User: How does this starting antibody Fv sit on its target, a putative pterin-4-alpha-carbinolamine dehydratase?

Starting design: VH: QVELVQSGAEVKKPGESLKISCKGSGYNFIFLGIGWVRQAPGKGLEWMGIILHFIGRRRYSPSFQGQVTISADKSISTAYLQWSSLKASDTAMYYCARRLVVTPNSDKAYWGQGTLVTVSS VL: DIALTQPASVSGSPGQSITISCTGTSSDVGGYKSVSWYQQHPGKAPKLMIYEDSKRPSGVSNRFSGSKSGNTASLTISGLQAEDEADYYCSSYAKSTRQIVFGGGTKLTVL

Target: MSIEPLTDEERADALDALPDWDYDDGRDAISRSFTFPDFSAAFAFMTRVALYAEKHDHHPEWSNVWNRVDILLTTHDAGGLSHRDVAMAEAIEALAE

Structure prediction before any mutation:
């Protein structure tokens, strides 16, 4: 099943629902930084995100420095932000709580 | 072109349950974040919480956590606000709304027409 | 401690300008998320008048202008008209608690 990028209206609704994520219009992507008490907590969070990514065959662009995890979501096959990124963003937020 | 249409006014007694609705019309409601806002008679606007239709995740204002239930049925593009046991202090106008966190590329916020809930003996 | 403080009322005569302030008790107003302003006539749902601190939606008169400096946002209505008589609310997103916050509201009376 092909993946379409969000329409402008869909993107507006998604960004409204994900106010802690920043929109990058150049990449048609959303990003957010997460900070944890230490590296162990940051890595545990990344491990849980990785399990989600494997299960859903949808993977973030991300980096980690000590207790900070930077995550960027976009859908390469769609050429931009898609429903998969929105679902993953919501799942990531739940994992970070 | 998007409208939010709420269920009609309600008159209830303390202790009764109630579920009011907010139906979206237009395309692409799968990603709707529907918020609820309370306005007691003669008072200001109070944000109650939001449901994200995509996975049904909910956030509540601390003032309303445990006091109401926000839910949705994506198949009919409808969000709900529900009380298990109404109190007289629940008398208010209740609005549903979307795009209350107005983002770049969007100059619109959408509000339902309001549902007046009156709770009295 | 997240609150947006507005004056309870302001008044002005037709043709004058008035300003309604909205002051945050936290950094959520002054430096993080944008401020919106809503106009509400009696019995009606609120209407968005200003978003992103100073932008006007299409269809909103240029008599309405918004600004933000530090922890205070301002709504200015120039050329005051009788139809401007309404309640006005500021609103912002409080990142620390992940909540939408409304100011207490300001009743504008046109004399």
């Amino acid at each position: 099943m092909s993946i379409e990028p969000l329409t402008d209206e869909e993107r507006a609704d998604a960004l409204d629902a994900l106010p802690d994520w920043d929109y990058d219009d150049g990449r048609d992507a959303i990003s957010r930084s997460f900070t944890f008490p230490d590296f162990s907590a940051a890595f545990a969070f990344m491990t849980r995100v990785a399990l989600y990514a494997e299960k859903h065959d949808h993977h973030p662009e991300w980096s980690n420095v000590w207790n900070r995890v930077d995550i960027l979501l976009t859908t390469h096959d769609a050429g931009g932000l898609s429903h998969r990124d929105v679902a993953m963003a919501e799942a990531i937020e739940a994992l970070a709580e | 072109q998007v409208e939010l249409v709420q269920s009609g006014a309600e008159v209830k007694k303390p202790g009764e349950s109630l579920k009011i609705s907010c139906k979206g019309s237009g395309y692409n409601f799968i990603f709707l974040g529907i918020g609820w806002v309370r306005q007691a008679p003669g008072k200001g606007l109070e944000w109650m919480g939001i449901i994200l239709h995509f996975i049904g995740r909910r956030r509540y204002s601390p003032s309303f956590q445990g006091q109401v239930t926000i839910s949705a049925d994506k198949s009919i593009s409808t969000a709900y606000l529900q009380w298990s046991s109404l109190k007289a202090s629940d008398t208010a106008m209740y609005y549903c709304a979307r795009r209350l966190v107005v983002t770049p590329n969007s100059d619109k916020a959408y509000w339902g027409q309001g549902t007046l809930v009156t709770v009295s003996s | 401690d997240i609150a947006l403080t507005q004056p309870a009322s302001v008044s002005g005569s037709p043709g004058q300008s008035i300003t309604i302030s909205c002051t945050g008790t936290s950094s959520d107003v002054g430096g993080y998320k944008s401020v919106s302003w809503y106009q509400q006539h009696p019995g009606k749902a609120p209407k968005l008048m200003i978003y992103e601190d100073s932008k006007r939606p299409s269809g909103v008169s240029n008599r309405f202008s918004g600004s933000k400096s530090g922890n205070t946002a301002s709504l200015t209505i120039s050329g005051l008209q009788a139809e401007d008589e309404a309640d006005y609310y500021c609103s912002s997103y409080a990142k620390s608690t992940r909540q939408i916050v409304f100011g207490g509201g300001t009743k504008l009376t046109v004399l």

Expert: It covers an acidic, largely helical surface. VH CDR3 lies along the target's Glu9 to Pro19 stretch, VH CDR2 reaches the helix bearing Glu90, and VL CDR3 meets the loop at Asp20. All structures and binding outcomes here are computed predictions, not measurements. Numbering is sequential along each chain; binder residues are marked VH or VL, and unmarked ones are the target's.

User: What does the first round, VH Phe31Leu/Arg99Asn, do?

Expert: The pair is predicted to be damaging. VH Phe31, in CDR1, has no stable contact, but VH Arg99, in CDR3, forms salt bridges with Glu9 and Asp13, hydrogen-bonds to the Glu9 backbone and rests against Ala12 and Asp16. The variant cannot be placed reliably, so its contacts are unknown.

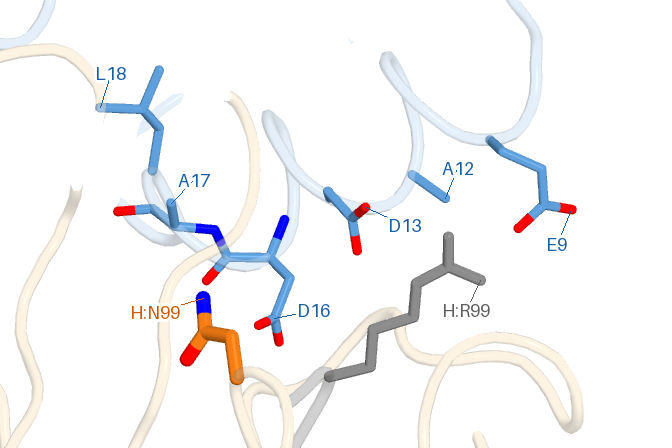
VH Arg99Asn is overlaid on the earlier pose near Glu9, Asp13 and Asp16, with the old side chain gray, the new orange and target residues blue. Only one of the repeated predictions is pictured each time, with dashes for its possible hydrogen bonds; the text counts only contacts that most of the models share.

User: And VH Phe31Asp/Arg99Thr?

Expert: This is a far poorer predicted binder than the start, with no dependable pose. Removing a positive charge and adding a negative one plausibly suits this acidic surface badly.

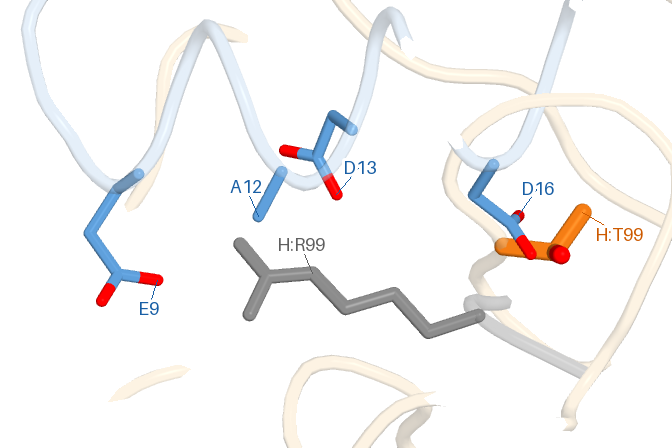
VH Arg99Thr is overlaid on the earlier pose near Glu9 and Asp13.

User: What about VH Val102Leu with VL Arg98Asn?

Expert: Together they are predicted to be damaging. VH Val102 has no lasting contact, whereas VL Arg98, in CDR3, pairs with Asp20 and Glu93. Losing those salt bridges may be the cost, but the variant's placement is uncertain.

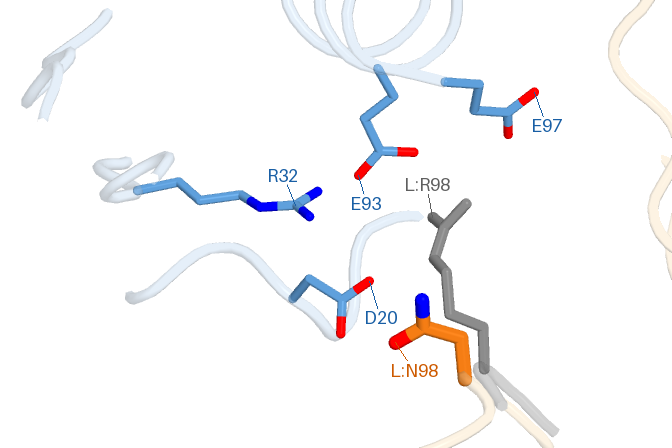
VL Arg98Asn is overlaid on the earlier pose near Asp20, Arg32 and Glu93.

User: How does VH Phe31Ser/Arg99Tyr fare?

Expert: It is a much poorer predicted binder, again without a reliable pose. Tyrosine offers bulk but cannot replace arginine's salt bridges.

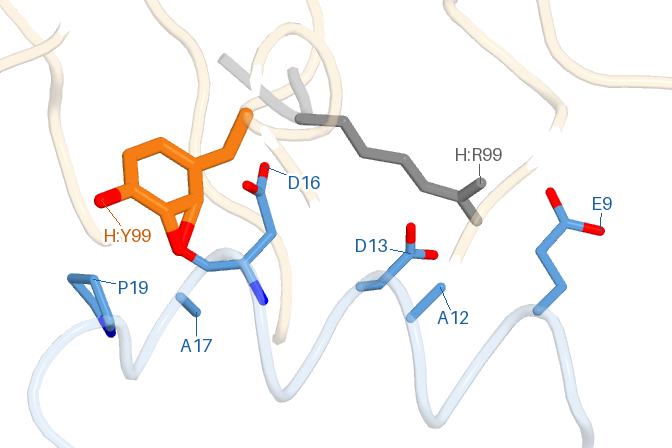
VH Arg99Tyr is shown with Glu9, Asp13 and Asp16.

User: What happens with VH Pro104Arg?

Expert: It is predicted to be tolerated, about level with the start, which remains the running best. The CDR3 proline has no steady partner, and arginine only grazes Tyr23 and Asp25. Elsewhere, VH Arg57 gains a hydrogen bond to the Glu90 backbone.

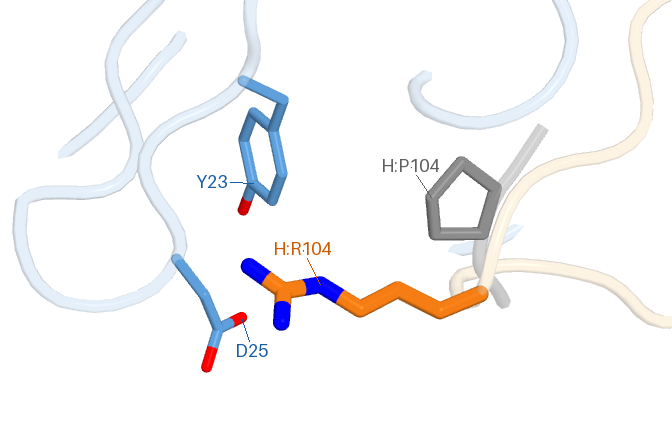
VH Pro104Arg is shown with Tyr23 and Asp25.

User: And VH Arg99Leu?

Expert: This mutation is predicted to be severely damaging. Leucine cannot pair with Glu9 or Asp13, and no trustworthy pose emerges. Replacing VH Arg99 is thus enough for a large loss, with VH Phe31 untouched.

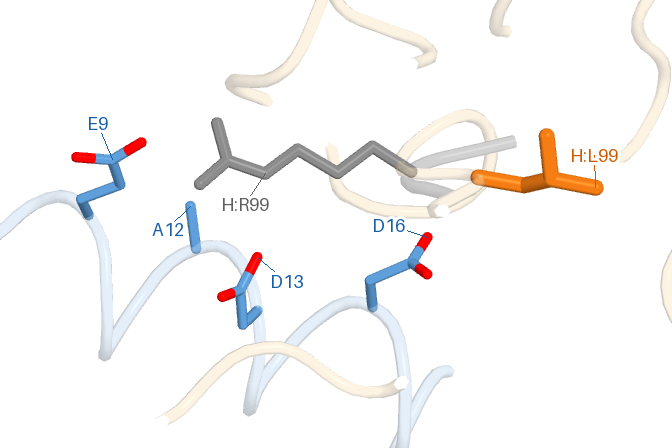
VH Arg99Leu is shown with Glu9, Ala12, Asp13 and Asp16.

User: What does VH Asn105Phe do?

Expert: It is predicted to be advantageous and becomes the running best. Asparagine at this CDR3 position merely brushes Arg11 and Tyr23; phenylalanine nestles against Asp8, Arg11, Ala12, Leu15 and Tyr23. The ring probably buries nonpolar surface between the target's helix and strand. Meanwhile, Glu90 gains a salt bridge with VH Arg57 and loses its packing with VH Phe54.

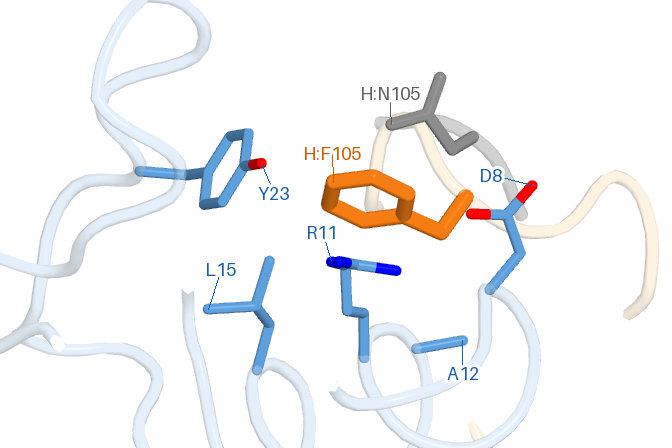
VH Asn105Phe is shown with Arg11, Ala12, Leu15 and Tyr23.

User: What about VH Phe105Asp?

Expert: The result is a poorer predicted binder than the running best. Aspartate forms a salt bridge with Arg11, which apparently does not repay the ring's lost packing.

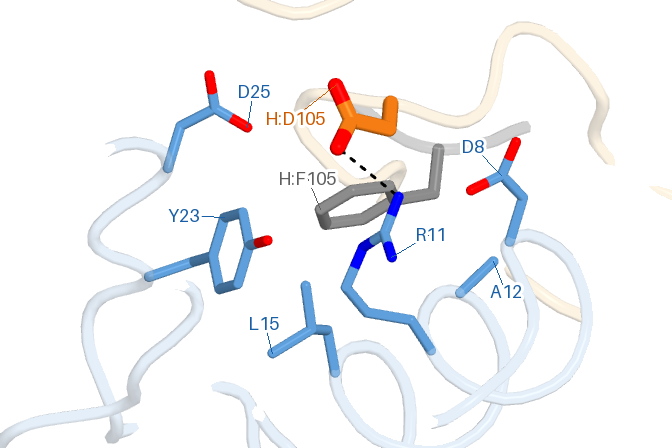
VH Phe105Asp is shown with Arg11, Leu15 and Tyr23.

User: And VH Pro104Leu/Ser106Ile?

Expert: These are predicted to be strongly damaging. Leucine trades proline's faint contact with Leu15 for one with Tyr23. Isoleucine presses against Asp8, Glu9 and Ala12, where serine only skims the latter two. But the pose shifts: VH Phe105 leaves Ala12 and Leu15, and VL Arg98 loses Glu93. The added bulk may displace more useful contacts.

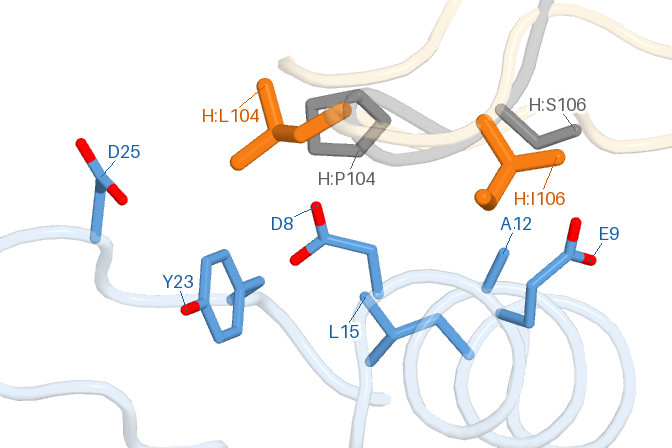
VH Pro104Leu/Ser106Ile is shown with Asp8, Glu9, Ala12 and Tyr23.

User: How does VH Pro104Arg fare on the running best?

Expert: Here it gives a better predicted binder and is carried forward. Where proline grazes Leu15, arginine forms a salt bridge with Asp25. VH Ser106 gains a hydrogen bond to Glu9, though VH Val101 loses Pro19. The earlier, neutral attempt lacks only VH Phe105, so that ring may position the loop for the arginine to reach its partner.

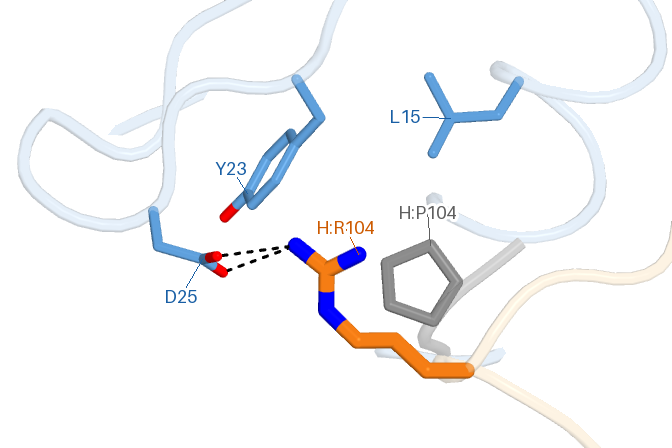
VH Pro104Arg is shown with Leu15, Tyr23 and Asp25.

User: What comes of VH Arg99Lys/Thr103Ala?

Expert: It is a far poorer predicted binder. Lysine pairs with Asp16 instead of Glu9 and Asp13, and alanine gives up threonine's packing against Leu15. The binder shifts, making some new contacts but breaking others, including the VH Leu100 backbone hydrogen bond to Asp16. Positive charge alone may not suffice, although either mutation could be responsible.

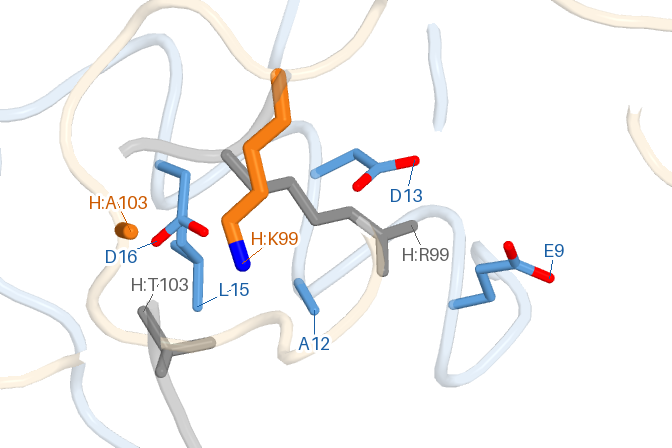
VH Arg99Lys/Thr103Ala is shown with Glu9, Asp13, Leu15 and Asp16.

User: And VH Phe105Lys?

Expert: That is predicted to be highly damaging. Lysine keeps much of the ring's contact patch and pairs with Asp25, but brings positive charge near Arg11, while VH Ser106 loses its bond to Glu9. Repulsion and a slimmer nonpolar surface are plausible causes.

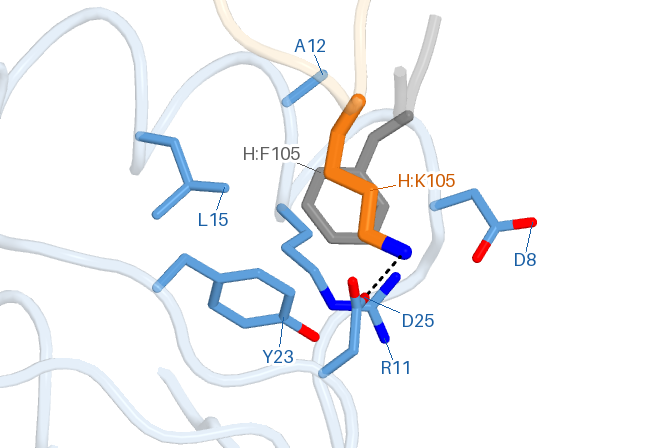
VH Phe105Lys is shown with Arg11, Leu15, Tyr23 and Asp25.

User: What does VL Arg98His do?

Expert: It makes a poorer predicted binder. Histidine touches and hydrogen-bonds to Asp20 but lacks arginine's salt bridges with Asp20 and Glu93, which seem worth having despite nearby Arg32. VH Arg59 picks up Asp20, itself approaching Arg32, and VH Arg57 loses its bridge to Glu90.

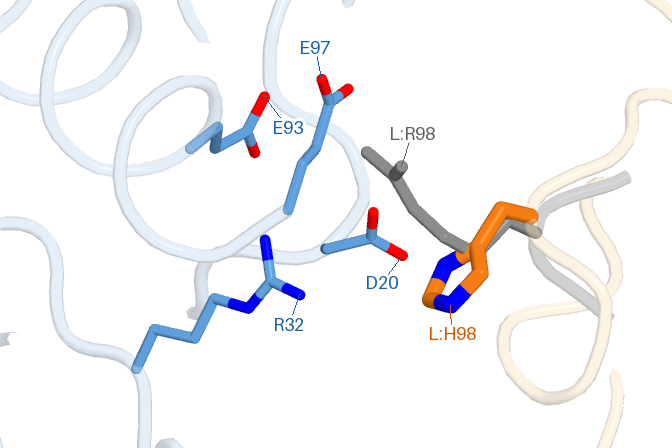
VL Arg98His is shown with Asp20, Arg32 and Glu93.

User: How about VH Arg57Gln/Val101Tyr?

Expert: This combination is predicted to be damaging. In CDR2, glutamine exchanges salt bridges with Glu90, Glu93 and Glu97 for packing against Glu90 and Ala94, a hydrogen bond to Glu97 and a backbone one to Glu90. Tyrosine keeps valine's Asp16 contacts and adds Pro19. The lost charge may matter, but neither mutation is tested alone.

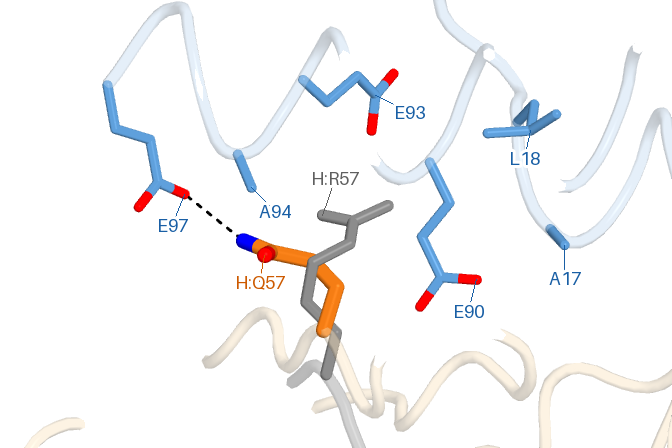
VH Arg57Gln is shown with Glu90, Glu93, Ala94 and Glu97.

User: And VH Thr103Ser/Phe105Asn?

Expert: A much poorer predicted binder results. Serine loses threonine's hold on Leu15, and asparagine only skims the patch the ring covers. Both remove nonpolar surface, probably loosening the loop, since VH Val101 and VH Ser106 also lose contacts.

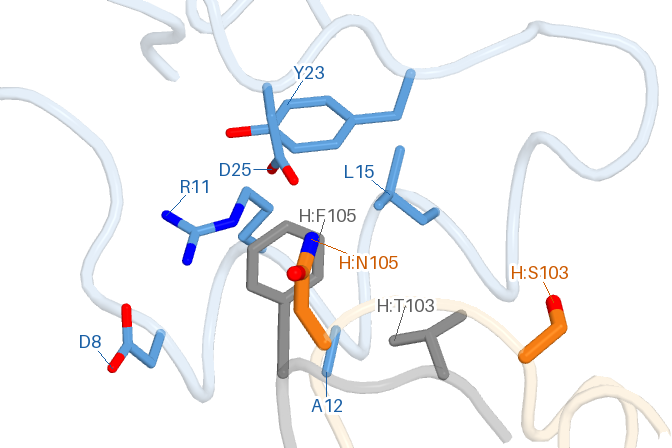
VH Thr103Ser/Phe105Asn is shown with Arg11, Ala12, Leu15 and Tyr23.

User: What happens with VH Arg99Ser?

Expert: It is predicted to be very damaging, and the variant has no settled pose. Short, neutral serine presumably cannot span Glu9 and Asp13 as arginine does.

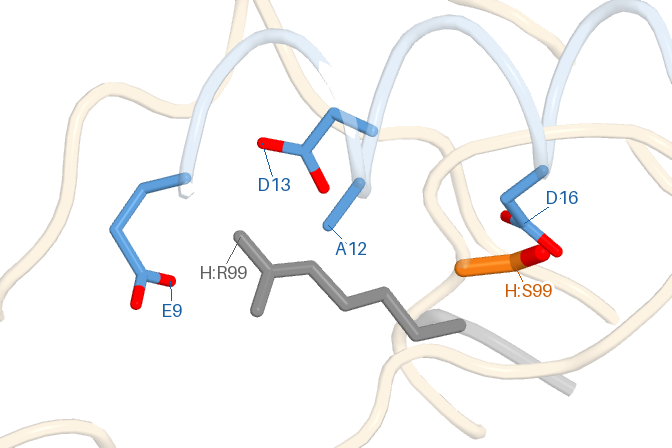
VH Arg99Ser is overlaid on the earlier pose near Glu9 and Asp13.

User: What about VH Leu32Ala/Arg57Tyr?

Expert: The pair is predicted to be advantageous and joins the running best. In CDR1, alanine sits against Asp13, which leucine now only grazes. Tyrosine gives up arginine's salt bridges but lies along Glu90, Glu93, Ala94 and Glu97, hydrogen-bonding to Glu97 and, through its backbone, to Glu90. VH Phe54 gains packing with His83 and Ala87 and a backbone bond to Glu90. A closer fit may outweigh the lost charge, though the credit cannot be divided between the mutations.

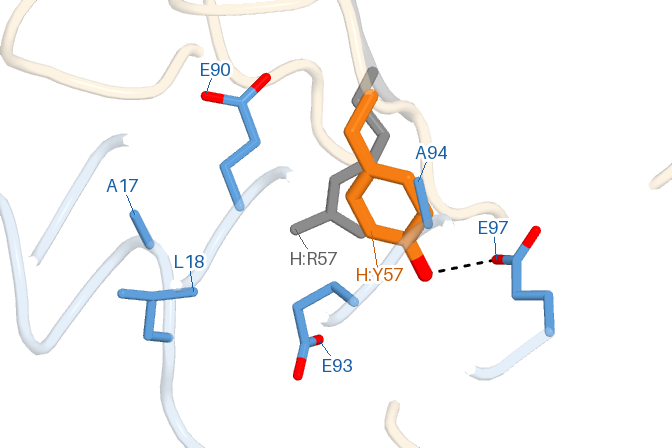
VH Arg57Tyr is shown with Glu90, Glu93, Ala94 and Glu97.

User: Which design is best overall?

Expert: The one carrying VH Leu32Ala/Arg57Tyr/Pro104Arg/Asn105Phe, a far better predicted binder than the start, with a confidently modelled interface.

Final design: VH: QVELVQSGAEVKKPGESLKISCKGSGYNFIFAGIGWVRQAPGKGLEWMGIILHFIGYRRYSPSFQGQVTISADKSISTAYLQWSSLKASDTAMYYCARRLVVTRFSDKAYWGQGTLVTVSS VL: DIALTQPASVSGSPGQSITISCTGTSSDVGGYKSVSWYQQHPGKAPKLMIYEDSKRPSGVSNRFSGSKSGNTASLTISGLQAEDEADYYCSSYAKSTRQIVFGGGTKLTVL

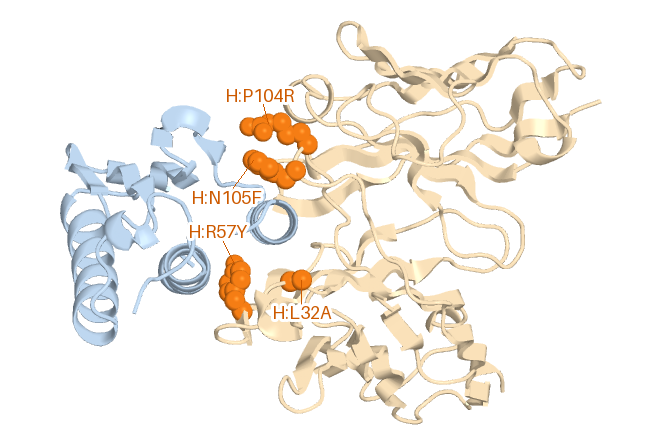
The final complex shows the target in pale blue, the binder in pale orange and side chains that differ from the start as orange spheres.

User: What does this target want from a binder?

Expert: The predictions favor arginines placed at particular acids: above all VH Arg99 at Glu9 and Asp13, along with VL Arg98 at Asp20 and Glu93, and VH Arg104 at Asp25. That last one helps only alongside VH Phe105, whose aromatic ring covers the patch around Leu15 and Tyr23. Backbone hydrogen bonds tie VH CDR3 to Asp16 and VH CDR2 to Glu90. Small VH Ala32 and aromatic VH Tyr57 are favored as a pair, so not every acidic patch needs a positive partner.

The predictions argue against replacing VH Arg99 or VL Arg98, and against polar or charged side chains at VH 105. Less certainly, because the evidence comes from paired mutations, they disfavor shrinking VH Thr103 or putting bulky aliphatic residues at VH 104 and VH 106 together.